User: What is the target, and where does the binder sit?

Reply: The target is the ribonuclease VapC from Methylopila, possibly just one domain of it. The site is a mostly helical surface with flanking loops, mixing nonpolar patches and charged side chains. No experiment backs the structures or binding outcomes here; all are computed predictions.

User: Here is the target: MALRAYLDANALIRAVEADDPVAMGVRSLLATRHAAPVSSELTLAEVLVVPLRRAQADPSDPMARVWRSTYEALFRKAGTIDAVPVSAELLLRAAELRAEHRSLRLPDAIHLATCLSARCDVIITQDGGLLRAASAYLPTCSLIESELTALFEKAVTRP

And the starting design, a 63-residue minibinder with two helices: MSKEQLYIRDYFKKKFKKFKKVYEKHKKSKDSKEKDKLLEEMLEILDEMIEFIQEIRKDPFFN

The predicted pose of the binder on its target:
Amino acid sequence: MALRAYLDANALIRAVEADDPVAMGVRSLLATRHAAPVSSELTLAEVLVVPLRRAQADPSDPMARVWRSTYEALFRKAGTIDAVPVSAELLLRAAELRAEHRSLRLPDAIHLATCLSARCDVIITQDGGLLRAASAYLPTCSLIESELTALFEKAVTRP
Amino acid sequence: MSKEQLYIRDYFKKKFKKFKKVYEKHKKSKDSKEKDKLLEEMLEILDEMIEFIQEIRKDPFFN
Repeated sequence: MALRAYLDANALIRAVEADDPVAMGVRSLLATRHAAPVSSELTLAEVLVVPLRRAQADPSDPMARVWRSTYEALFRKAGTIDAVPVSAELLLRAAELRAEHRSLRLPDAIHLATCLSARCDVIITQDGGLLRAASAYLPTCSLIESELTALFEKAVTRP
Repeated sequence: MSKEQLYIRDYFKKKFKKFKKVYEKHKKSKDSKEKDKLLEEMLEILDEMIEFIQEIRKDPFFN
């Protein structure tokens, strides 16, 4: 049915905060019924750092308010992103993945463990360590416009 | 690129263009009441984009 696509923090930040062809590619995957976006509750904490710092630096900055509202809507409103809780079982799996993949940092291991637990069809990230580790387990998509375009077309043409 | 991908990309392109125009007005304004109204407009454009995601995923558009 729908392609279950896991997005890490950097993929979502690109979609929300940038205005370039890569951002358009990620936004398209968020909007099509042929894809089911998945992420982690950890991701919400990661994406909020910059807006919160920006608001601390300038409380009148409208973009801090806009970005925070966007992330809260994406994670809270039905039919947008399926955000998986971080359980103790997931943390054990993340530790195992880190042990197997020396370059995999803990947040990325939680992303990969979550992606595998949610039975995602693809993981979307720009992080080289995460891409390399994930390729042992499932198809990957980097934050490159042609890859995102091809992934969208794969999603819409699935039998 | 499929018609669906082009449609979605065109929608966001237009909404972000509108958003950036409102943001630029906010940056230039020196009136706090006008800045508040422009921020409300920016948040309304955001809400429209979130609603678009929710509605297109239920999609009679591609029947």

What comes of the first trial, E to R at position 4 with R to L at position 9?

Reply: It scores far below the starting design, which remains the current lead. Both positions lie in the binder's first helix. E4 hydrogen-bonds to target T32 and touches F152, whereas R4 finds no stable partner. L9 still meets target M24 but cannot make arginine's salt bridge to E145 or hydrogen bond to T149. Either loss could contribute.

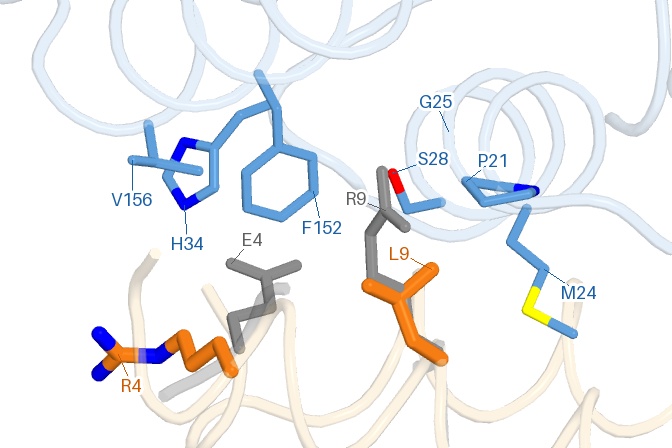
R to L at position 9 and E to R at position 4 near target M24, S28 and F152, with old side chains gray, new ones orange and target residues blue. Throughout, dashed lines are the polar contacts of just the one model drawn; some don't hold up in repeat predictions, and the text doesn't count them.

User: What about H to W at position 26?

Reply: It scores level with the current lead and is not kept. Both rings rest against target P62, so the larger one gains no new partner.

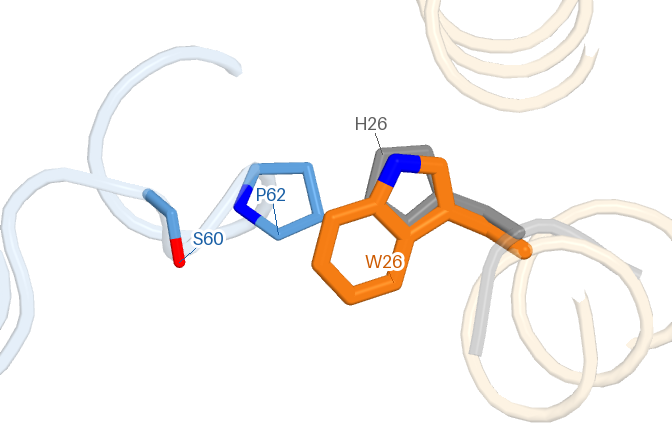
H to W at position 26, beside target S60 and P62.

User: And F to Y at position 19?

Reply: The calculation has no real preference, so F19 stays. Either ring lies against target M63 and V66, and the added hydroxyl finds no hydrogen bond on the target.

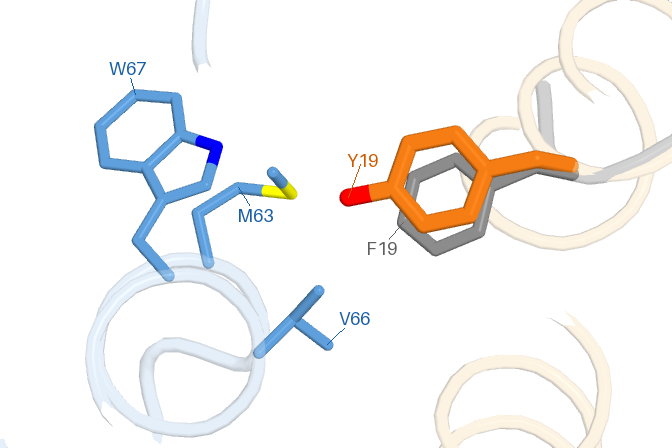
F to Y at position 19, with target M63, V66 and W67.

User: How does M to R at position 1 fare?

Reply: It is a poorer predicted binder. The terminal methionine only grazes the target, while arginine forms a salt bridge with E145 and a hydrogen bond with T149. However, binder Q5 loses its contacts with T149 and E153, so the new bonds may come at a neighbor's expense.

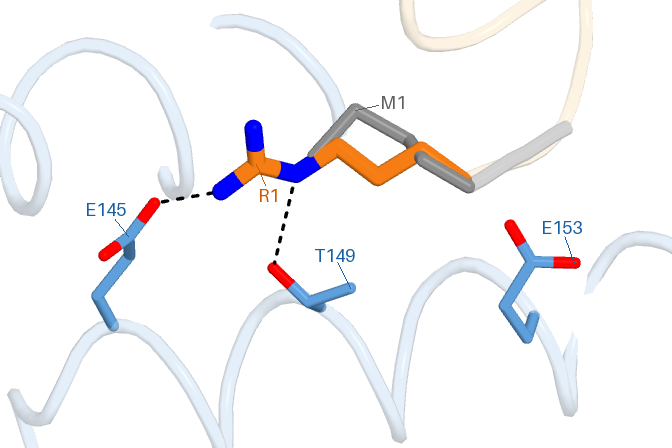
M to R at position 1, near target E145, T149 and E153.

User: Next is R to K at position 9 with I to V at position 50.

Reply: The calculation disfavors the pair. Lysine keeps the charge and the contact with target M24, but loses the bonds to E145 and T149. In the second helix, I50 spans target A73 and L74, while the shorter valine reaches only A73. Both edits plausibly sacrifice reach.

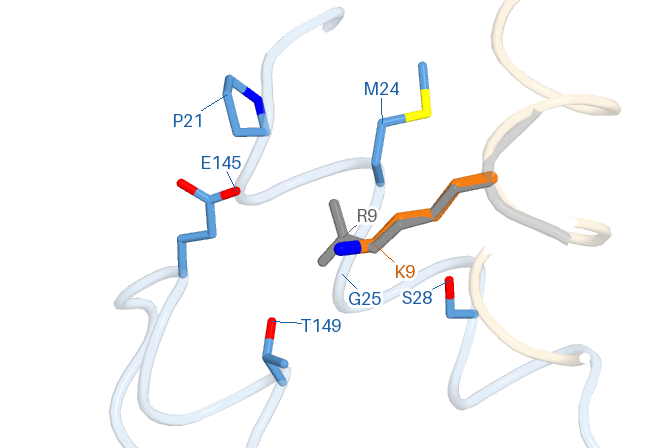
R to K at position 9, with target M24, E145 and T149.

User: What of E to D at position 4 with K to D at position 13?

Reply: This scores below the current lead. Aspartate, a carbon shorter than glutamate, loses the hydrogen bond to target T32 and only brushes F152. Position 13 skims target M24 before and after, making position 4 the likelier cause.

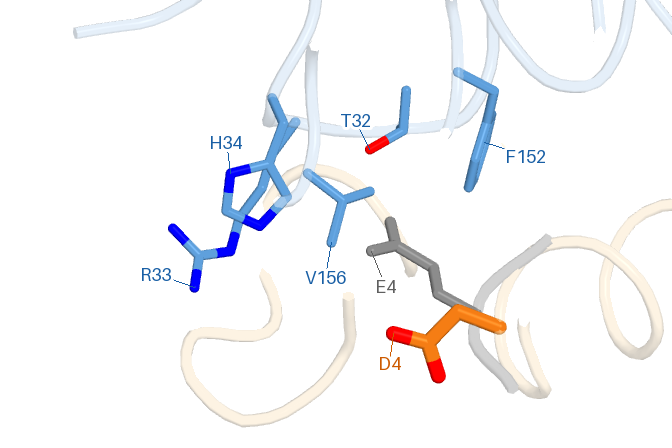
E to D at position 4, near target T32 and F152.

User: Suppose E to D at position 4 comes with L to H at position 43 and I to L at position 56?

Reply: That gives a poorer predicted binder. D4 has no lasting target contact. H43 still meets target V66, though with a more polar side chain, and L56 largely withdraws from target A31. The three effects cannot be separated.

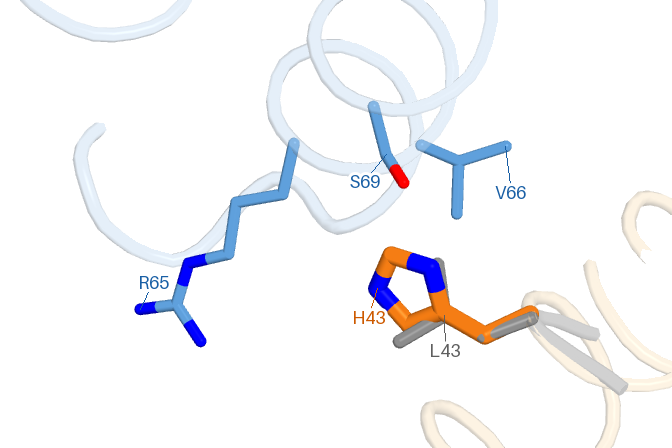
L to H at position 43, beside target R65, V66 and S69.

User: How about M to K at position 1, K to M at position 13 and I to V at position 50?

Reply: The set is strongly disfavored by the calculation. K1 remains peripheral and M13 settles against target M24, but V50 again misses L74. Binder S2 and Q5 also lose hydrogen bonds to target E153. Together, these losses may outweigh the new contact.

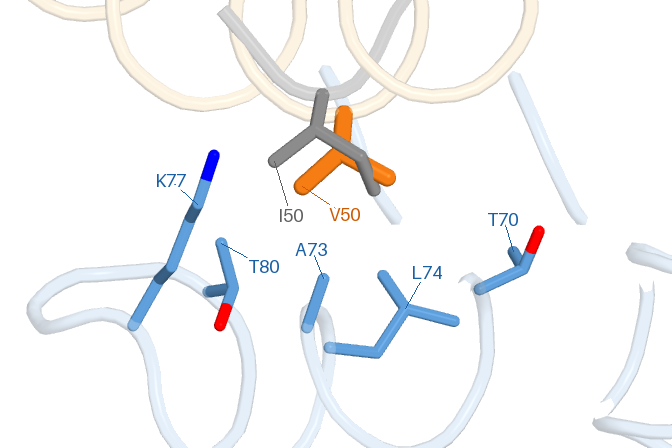
I to V at position 50, with target A73, L74 and K77.

User: And I to M at position 8, F to E at position 16 and L to K at position 43?

Reply: It scores far below the current lead, with no reliable placement on the target from which to read new contacts. In the lead, I8 nestles among target S28, A31, T32 and F152, F16 lies against D19 and R27, and L43 covers V66. Putting charges at two nonpolar positions while reshaping a third may be too disruptive.

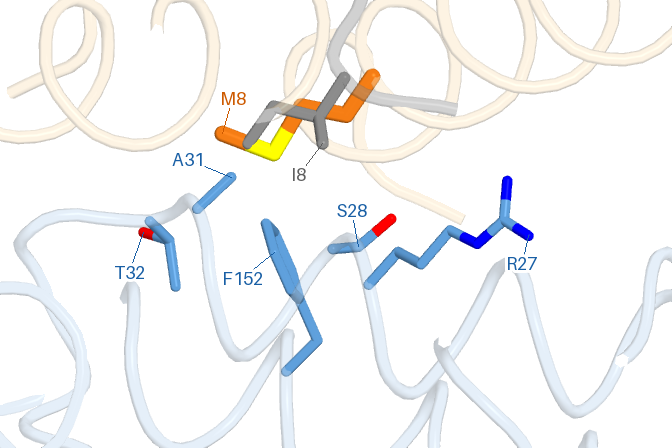
I to M at position 8, with target S28, A31, T32 and F152.

User: What does I to M at position 56 do?

Reply: It makes a better predicted binder, which becomes the current lead. Isoleucine sits against target A31, whereas methionine only brushes A31 and R33. Elsewhere, binder F12 gains contact with target M24. The flexible side chain may let the helices settle differently, but its own contacts do not explain the gain.

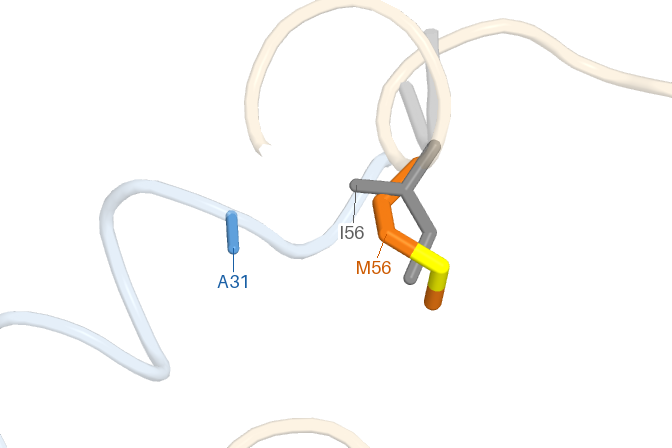
I to M at position 56, beside target A31.

User: Then Q to G at position 5, H to W at position 26 and N to D at position 63?

Reply: The calculation favors this set, and all three edits carry forward. G5 gives up glutamine's contacts with target T149 and E153, and binder R9 loses its salt bridge to E145. W26 touches target S60 as well as P62. At the binder's tail, where asparagine has no firm partner, D63 forms a salt bridge with target R33 and a hydrogen bond with H34. That charge pairing is a plausible source of the gain, though no trial isolates it.

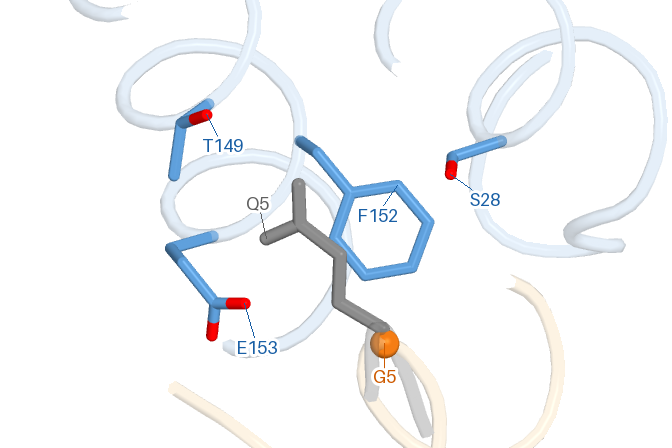
Q to G at position 5, near target T149, F152 and E153.

User: What about R to Q at position 9 with L to I at position 43?

Reply: It scores about even with the current lead, and neither edit is kept. Glutamine preserves the contact with target M24, and the E145 salt bridge is already absent from this lead. I43 sits more loosely against target R65 and V66, but binder L39 and L46 pick up those residues, perhaps compensating.

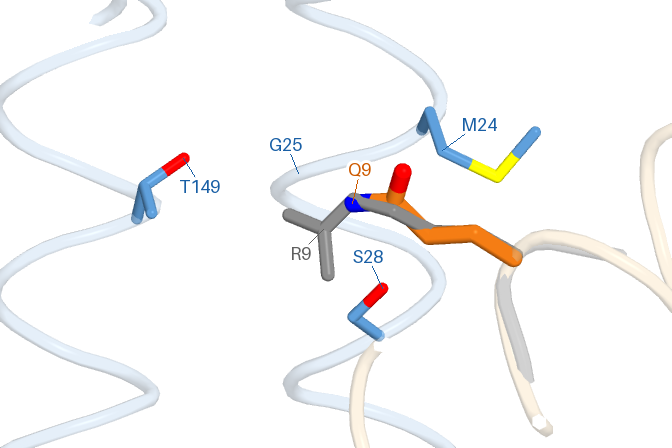
R to Q at position 9, with target M24, S28 and T149.

User: And I to T at position 8, R to M at position 9 and L to Y at position 43?

Reply: The result is a much poorer predicted binder. Smaller, polar threonine retains target S28 but loses A31, T32 and F152. M9 keeps M24, while bulky Y43 only skims R65 and V66. Weaker nonpolar contact on both helices is a likely explanation.

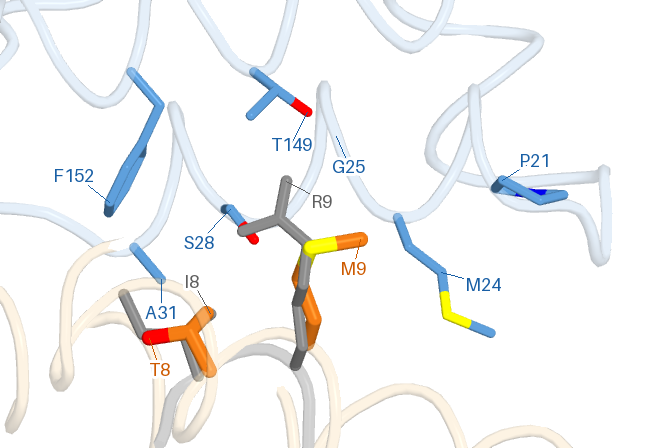
I to T at position 8 and R to M at position 9, near target M24, S28, A31 and F152.

User: How do F to K at position 16 and K to Y at position 20 compare?

Reply: Together they score below the current lead. K16 still lies against target D19 and R27, but brings a positive charge close to that arginine. Y20 touches D19 without lysine's salt bridge. Both changes appear to worsen the charge match.

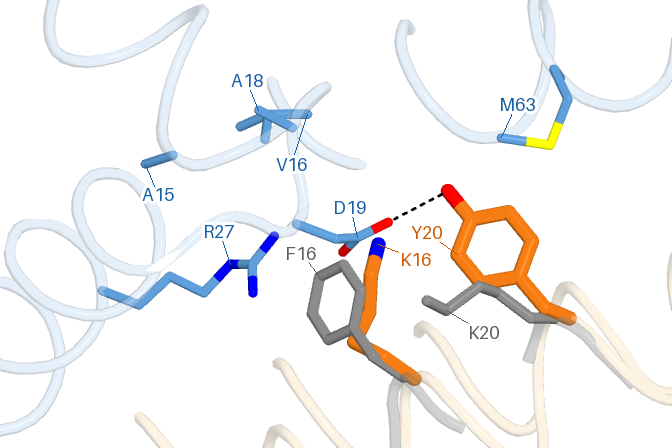
F to K at position 16 and K to Y at position 20, with target D19 and R27.

User: What happens with I to H at position 8 and R to I at position 9?

Reply: The calculation disfavors them by a wide margin. H8 touches the same target residues as isoleucine, while I9 loosens its hold on M24. A polar ring may suit the surface around A31 and F152 poorly, but the contacts alone do not account for so large a drop.

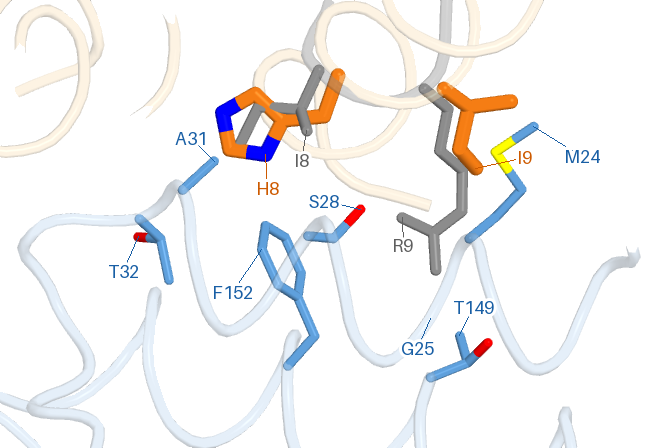
I to H at position 8 and R to I at position 9, near target M24, A31, T32 and F152.

User: What about F to M at position 16 with L to S at position 46?

Reply: This pair scores above the current lead and replaces it. Methionine keeps the contacts with target D19 and R27 and stays uncharged. Serine trades leucine's contact with target S69 and T70 for a hydrogen bond to T70. A hydroxyl seems a natural fit for that polar spot, though either edit could be responsible.

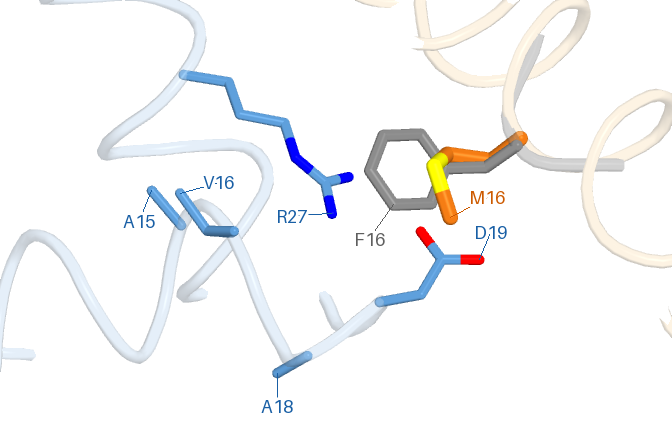
F to M at position 16, beside target D19 and R27.

User: And I to A at position 50, R to T at position 57 and K to L at position 58?

Reply: That is a poorer predicted binder. A50 loses target L74 and scarcely reaches A73. R57 hydrogen-bonds to the target backbone at L30, T32 and A35, while threonine bonds to the backbone at G79 instead. L58 loses only a faint contact with target R33, so positions 50 and 57 are the likelier causes.

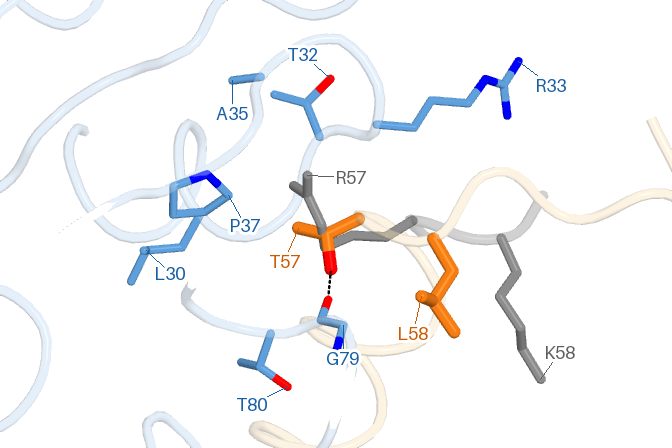
R to T at position 57 and K to L at position 58, near target L30, T32, R33, A35 and G79.

User: What comes of F to Y at position 19 with Q to T at position 54?

Reply: Predicted binding is essentially unchanged, and the current lead stays. Y19 again matches phenylalanine against target M63 and V66. T54 gives up a hydrogen bond to the backbone of target A78 and leans on K77, which also gains a salt bridge from binder E51. These changes may offset each other.

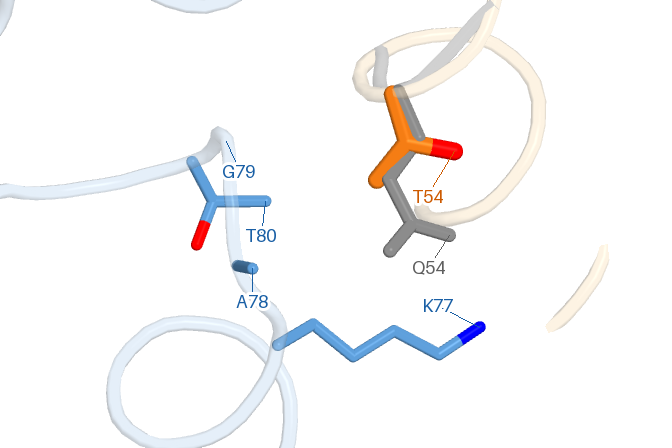
Q to T at position 54, with target K77, A78 and G79.

User: Which design is best overall?

Reply: It is the lead from trial 16, which scores far above the start and has a confidently predicted interface. It carries G5, M16, W26, S46, M56 and D63.

Its sequence is: MSKEGLYIRDYFKKKMKKFKKVYEKWKKSKDSKEKDKLLEEMLEISDEMIEFIQEMRKDPFFD

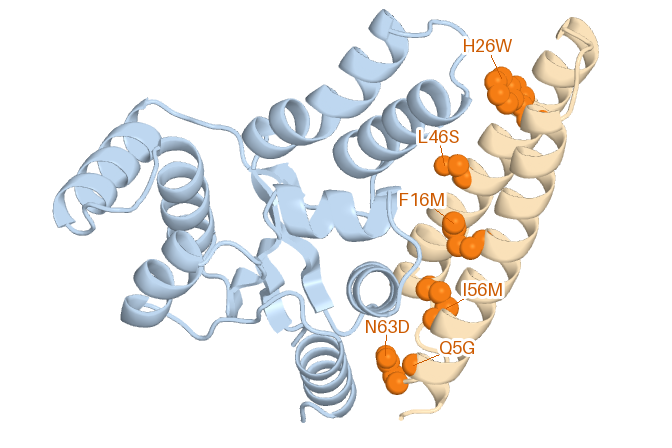
The final complex, with the target pale blue, the binder pale orange and side chains that differ from the start as orange spheres.

User: So what does this target want from a binder?

Reply: The predictions favor nonpolar contacts along both helices, supported by well-placed polar groups. On the first helix, binder I8 fits against target A31 and F152, F12 covers M24 and R27, and F or Y at position 19 joins Y23 over M63, V66 and P62. On the second, M42 and L43 cover target V66, I50 reaches A73 and L74, and methionine is preferred to isoleucine at position 56.

The favored polar pairings are binder E4 with target T32, K20 with D19, S46 with T70, R57 with the backbone around L30 to A35, and D63 with R33 and H34. Position 9 appears to suit a long polar side chain, R or Q, beside target M24.

The calculation tends to disfavor shorter side chains at positions 4, 50 and 57, polar ones at position 8, nonpolar ones at position 9, and a charge at position 16. Those edits all come in combinations, so each individual preference remains an inference.